The target was single-stranded DNA-binding protein, which coats and protects exposed DNA strands. Its binding site lay mainly on a set of β-strands, where hydrophobic side chains were bordered by charged and polar ones.

Target sequence: MNKVVLIGRLTRDPELRFTAGSGTAVATFTLAVDRQFKNKDGQKEADFINIVVWNKLAELVSNYLVKGRQVAIAGRIQTRSYEGNDGQKRYVTEVVAEDVQFLGTREGTGGGSGSKFPSDDVPGFGGGDNDFSPIDGDDDIPF

The starting design was a minibinder of 64 residues, with three helices and a loop between the first two.

Starting sequence: SRAYEELRRNNGYVSDVRSLSPEDRRAVVRFFRRLLGEGPPGEARVAMERVYRLFLRALAAAAQ

The two are predicted to dock like this:
Amino acid sequence: MNKVVLIGRLTRDPELRFTAGSGTAVATFTLAVDRQFKNKDGQKEADFINIVVWNKLAELVSNYLVKGRQVAIAGRIQTRSYEGNDGQKRYVTEVVAEDVQFLGTREGTGGGSGSKFPSDDVPGFGGGDNDFSPIDGDDDIPF
Amino acid sequence: SRAYEELRRNNGYVSDVRSLSPEDRRAVVRFFRRLLGEGPPGEARVAMERVYRLFLRALAAAAQ
Repeated sequence: MNKVVLIGRLTRDPELRFTAGSGTAVATFTLAVDRQFKNKDGQKEADFINIVVWNKLAELVSNYLVKGRQVAIAGRIQTRSYEGNDGQKRYVTEVVAEDVQFLGTREGTGGGSGSKFPSDDVPGFGGGDNDFSPIDGDDDIPF
Repeated sequence: SRAYEELRRNNGYVSDVRSLSPEDRRAVVRFFRRLLGEGPPGEARVAMERVYRLFLRALAAAAQ
């Protein structure tokens, strides 16, 4: 089974590239994902997850995401190999994003001069439009 | 690569959801519901449902 979901913040702006052959868009960025528990020294730690995004989604994230932005990612873990500068084979593990949900637009821009920014309501993928009303059942959170 | 081992083992992991605003919590719930509604039946959907239940459990714990 290879489907993962995570929530995190970008550590830097996405880097957008295009493949030489087909011209396919690819964007890369790193998410910082906070751990639920502090370490033995009483400090919060974060995990850093490499994200790769392809095609139209790559252009979308590169246009709308910046350092510090929070997102939810659904995708799959991929391990790939490449040859290093010394000719040795190296391996990289990353998450290939299949769906992205933009979060965290409240940093003063949400109420301010953003009335001309129709993109501030772009919820990333699929904009559903329906609220999540089916969850208002009494047993949706049994724990 | 502890983070990646956790992702492989659980198809995801529950981060600290207490930092999510109410609007963001609702956005994540909508995200999960859309993914579950659009995905084909199978192991991927079951894994998504499992992660969604963990997220809902984490939200309930944070509300207490």

Each trial made one edit to the running best binder. All structures and outcomes were computed, not measured, with each edit judged by comparing predicted interfaces.

Trial 1 made the edit F31L in helix 2, where the phenylalanine lay against target A72, I73, A74, D99 and Q101. The variant ranked lower than the start, and the model could not place it with confidence. Leucine is also hydrophobic, but probably could not cover this shallow patch as a broad, flat ring did.

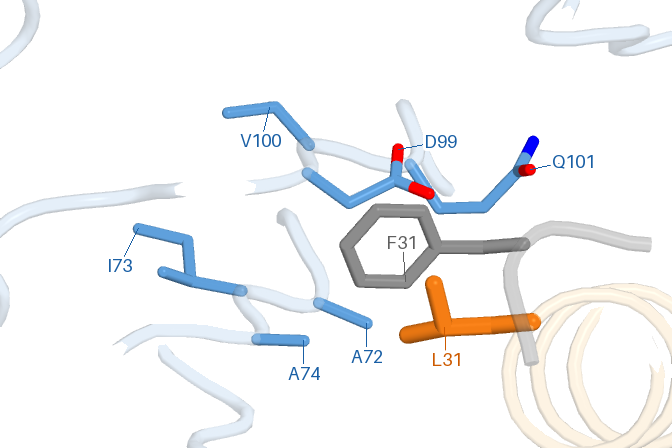
Binder edit F31L, with the old side chain in gray, the new one in orange, and target residues including A72, A74 and Q101 in blue. Each close-up shows one of several predicted models, with close polar atoms joined by dashes; the text counts only contacts that most of the models share.

In trial 2, R30Q replaced a helix 2 arginine that had no consistent partner on the target. The edit was predicted to be damaging, and no reliable pose emerged. Direct contacts did not explain this, although the positive charge may have complemented the target's acidic tail.

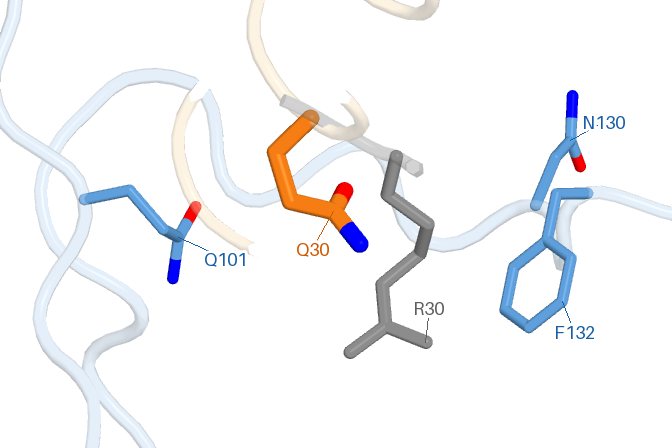
R30Q, overlaid on the earlier design's pose, with target Q101, N130 and F132.

Trial 3 tested V14F in the binder's loop, where the valine only grazed target Q36. This design ranked higher and became the running best. The ring settled against target V5 and I7, and the binder shifted, gaining backbone hydrogen bonds from its Y13 to target V5 and I7 and from its S15 to target I7. The larger hydrophobic side chain probably anchored the loop where it could pair with the target strand.

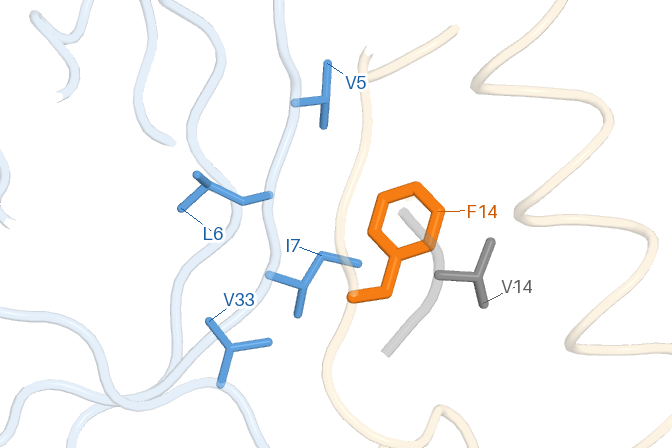
V14F with target V5, L6, I7 and V33.

The edit in trial 4, E23S, shortened a helix 2 glutamate in marginal contact with target R106. It was predicted to be tolerated, ranking about level with the running best, and was not kept. The serine had no lasting contact, while binder R26 gained one with target F132. The glutamate's charge had apparently contributed little.

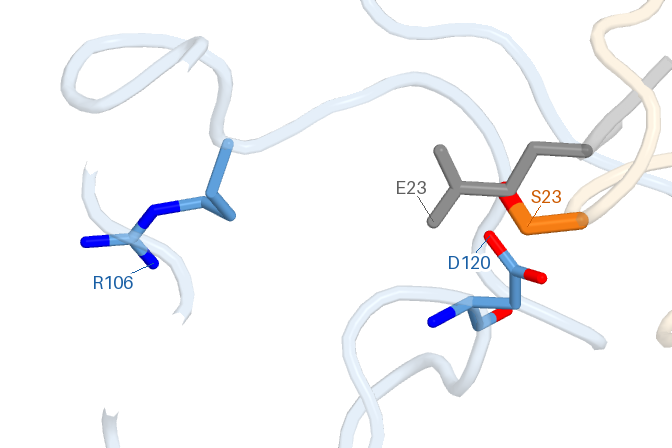
E23S with target R106 and D120.

Trial 5 introduced N11Y in the loop. The asparagine had hydrogen-bonded to the backbone of target K3, while its own backbone paired with target V5. By the model, the variant was less likely to bind. Tyrosine preserved the pairing and rested against target M1, but lost the bond to target K3, suggesting that a short polar side chain suited this exposed backbone better than a bulky ring.

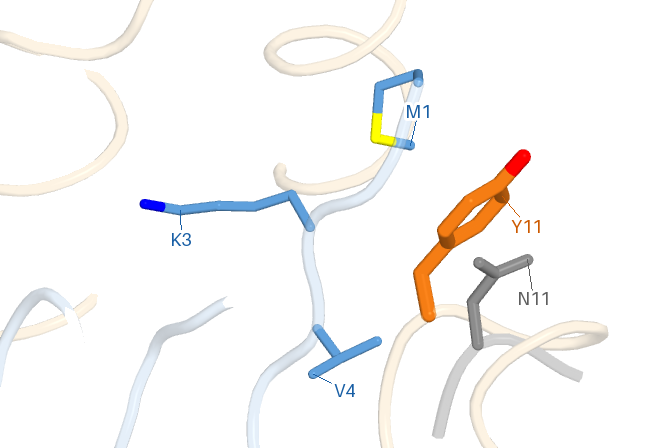
N11Y with target M1, K3 and V4.

In trial 6, S15P replaced a loop serine that paired backbone to backbone with target I7 and also hydrogen-bonded to the main chain of target I7 and D34. The edit was predicted to be advantageous and was carried forward. Proline gave up those bonds and packed against target I7 and V33. As the pose shifted, binder L20 reached target I7, while binder L7 and V51 left target L6 and V5, respectively. Nonpolar packing and a stiffer loop may have outweighed the lost bonds.

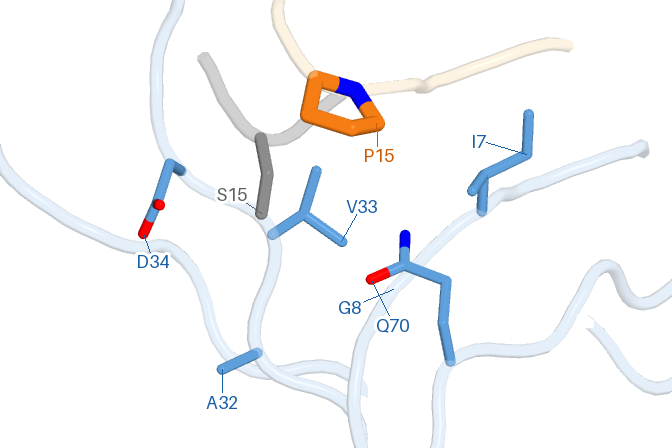
S15P with target I7, V33 and D34.

Trial 7 made the edit M48L in helix 3, where methionine contacted target K3 and V5. The variant ranked higher and became the running best, now carrying V14F, S15P and M48L. Leucine retained only the contact with target K3, which binder A47 now also touched, and binder L35 lost target A74. The shorter, less flexible side chain possibly let helix 3 sit more snugly against the lysine.

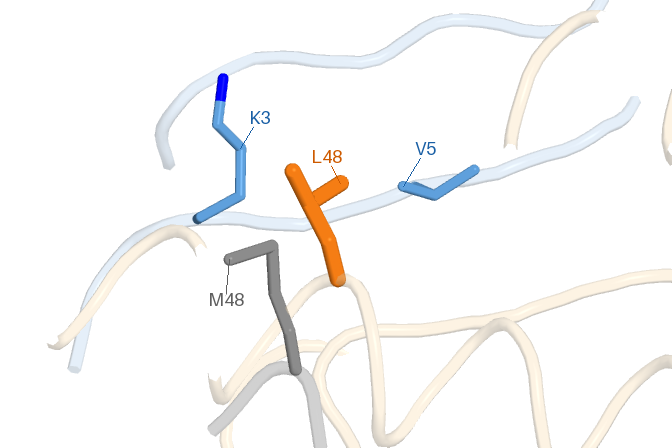
M48L with target K3 and V5.

In trial 8, L20A trimmed the loop leucine that rested on target I7. The design ranked far lower, with no dependable placement on the target. Alanine was probably too short to complete the hydrophobic cluster around that isoleucine.

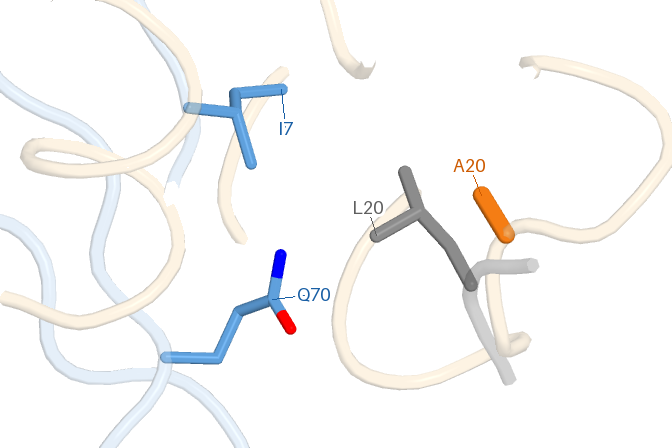
L20A, overlaid on the earlier design's pose, with target I7 and Q70.

Trial 9 tested R34Y in helix 2. In the running best, this arginine only brushed target D99, V100 and Q101. The edit was predicted to be severely damaging and left the pose uncertain. Such light contacts did not account for so large an effect, though losing a positive charge near target D99 may have contributed.

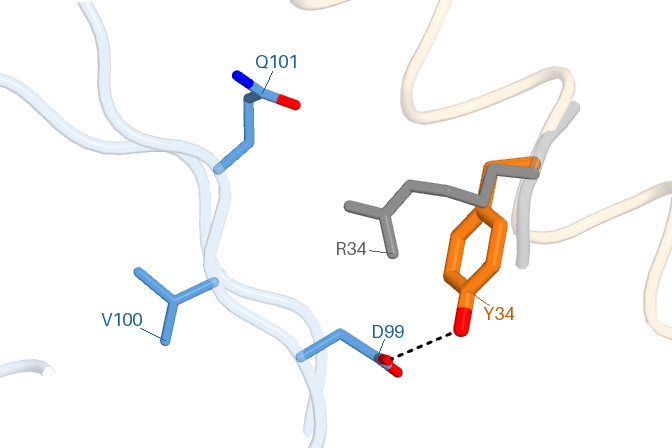
R34Y with target D99, V100 and Q101.

The edit in trial 10, P15N, replaced the loop proline lying against target I7 and V33. By the model, binding became much less likely. Asparagine touched both residues and restored the backbone bond to target I7, but the binder moved. Its A44 and A47 left target K3, its L7 and V51 regained their earlier contacts, and its D16 formed a salt bridge with target K44. Since serine and asparagine both made the backbone bond and both ranked below proline, the loop shape imposed by proline seemed to matter more.

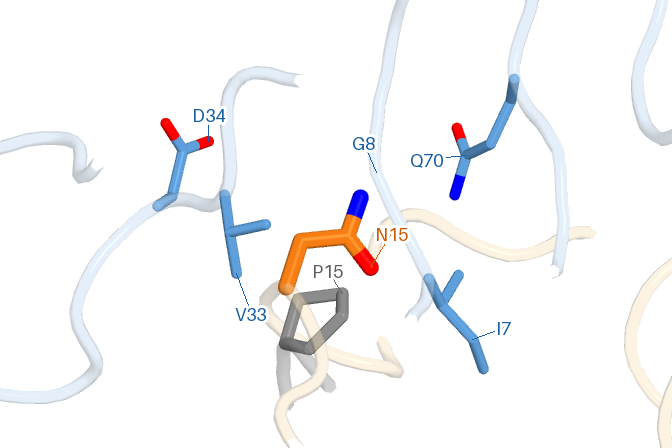
P15N with target I7, V33 and D34.

Trial 11, V28I, enlarged a helix 2 valine that sat against target I7 and L103. The variant ranked far below the running best. Isoleucine kept both partners, but the pose shifted: binder L20 lost target I7, and binder A44 and A47 lost target K3, although binder L35 regained target A74. One extra carbon in a tight space may have been enough to displace other parts of the interface.

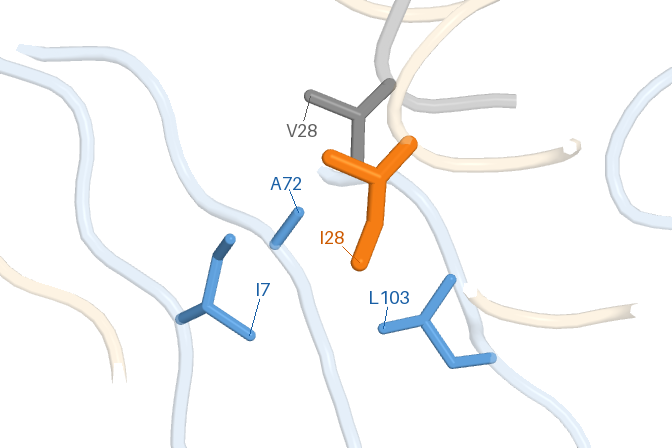
V28I with target I7, A72 and L103.

In trial 12, Y52I replaced a helix 3 tyrosine in contact with target F132. This was predicted to be highly damaging, and the model found no convincing pose. The β-branched isoleucine probably could not reproduce the packing between two aromatic rings.

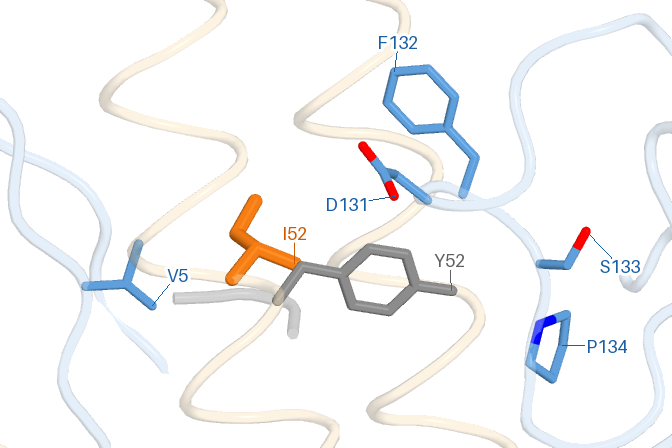
Y52I, overlaid on the earlier design's pose, with target V5, D131 and F132.

Trial 13 made the loop edit Y13L. The tyrosine had paired through its backbone with target V5 and I7, lain against target V33 and D47, and hydrogen-bonded to that aspartate. The variant was far less likely to bind, by the model, and could not be positioned reliably. Leucine can make the same backbone bonds, so the missing ring, hydroxyl or both were the likely cause.

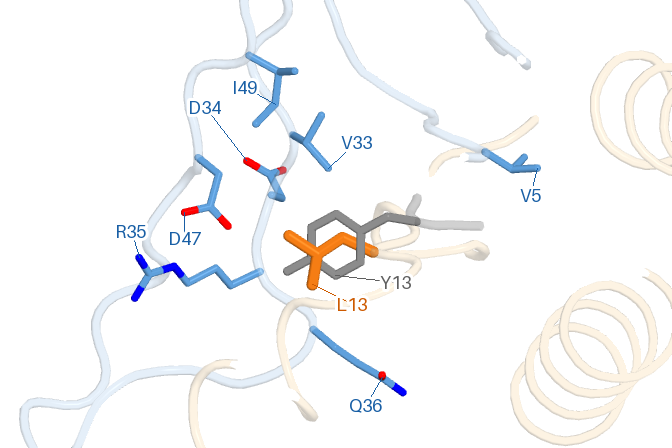
Y13L with target V5, V33 and D47.

In trial 14, F32I changed a helix 2 phenylalanine that touched target V5. The ranking was essentially unchanged, and the running best stayed. Isoleucine made no persistent target contact, but in a shifted pose binder F31, V51 and L59 reached target V100, V5 and P142, respectively. These gains may have offset the loss of the ring.

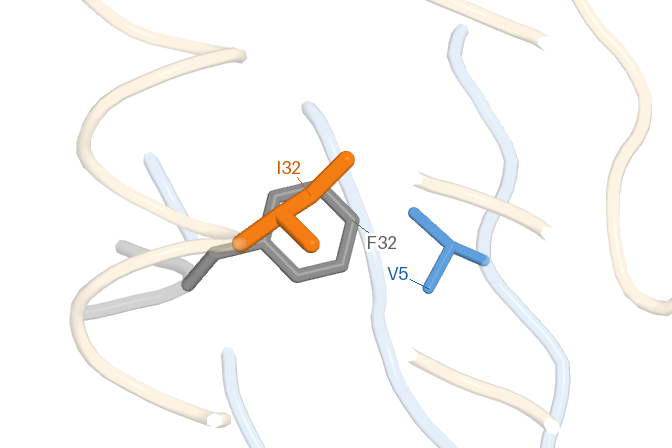
F32I with target V5.

Trial 15 tested P22A near the start of helix 2, where the proline had no regular target partner. The edit was predicted to be tolerated, with no clear gain, and was not retained. Alanine skimmed target F143, and a shift in pose brought binder F31 against target V100. The position appeared peripheral enough to accept either residue.

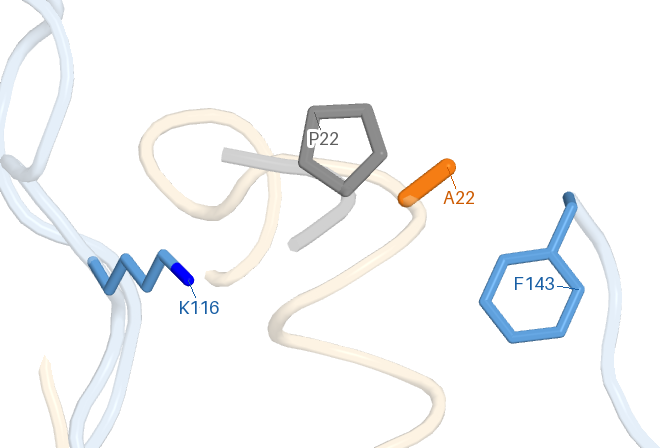
P22A with target K116 and F143.

In trial 16, L20K put lysine in place of the loop leucine that contacted target I7. The design ranked much lower and had no well-defined pose. Together with the alanine result, this suggested that the position needed both bulk and hydrophobicity, as lysine offered length but brought a charge to a nonpolar cluster.

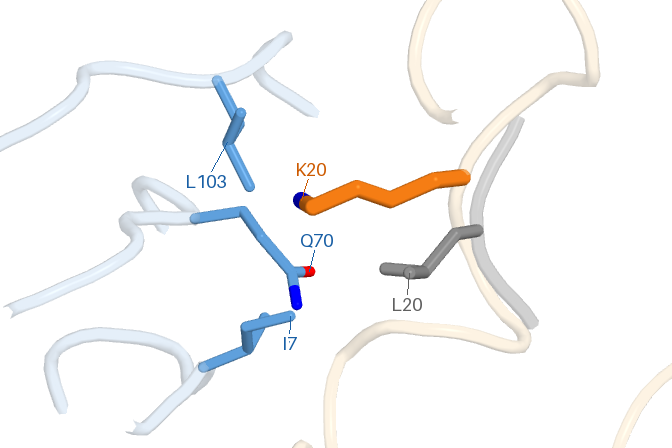
L20K, overlaid on the earlier design's pose, with target I7, Q70 and L103.

The best design overall was that of trial 7, combining V14F, S15P and M48L. It ranked far higher than the start, and its interface was predicted with confidence.

Final sequence: SRAYEELRRNNGYFPDVRSLSPEDRRAVVRFFRRLLGEGPPGEARVALERVYRLFLRALAAAAQ

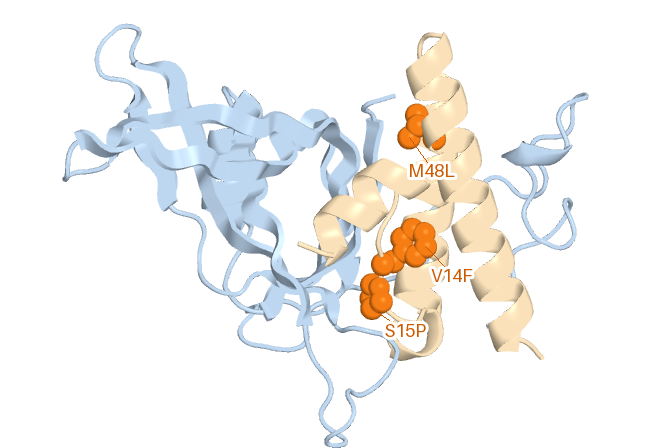
The final complex, with the target in pale blue, the binder in pale orange and the side chains that differ from the start as orange spheres.

Against this target, the predictions favored a binder loop paired with the strand bearing target V5 and I7, with hydrophobic side chains gathered around that isoleucine. On the binder, this meant phenylalanine at 14, proline at 15, leucine at 20 and a compact valine at 28. Binder N11 and Y13 supplied hydrogen bonds, and leucine was preferred to methionine at 48, beside target K3. Aromatic rings were favored at binder positions 13, 31 and 52, facing target V33 and D47, the patch around target A72, and target F132, respectively.

The predictions argued against exchanging those rings for aliphatic side chains, shrinking or charging binder position 20, adding bulk at 11 or 28, or placing a polar residue at 15. They also favored keeping binder R30 and R34 despite their sparse contacts, whereas positions 22, 23 and 32 each tolerated the one alternative tried.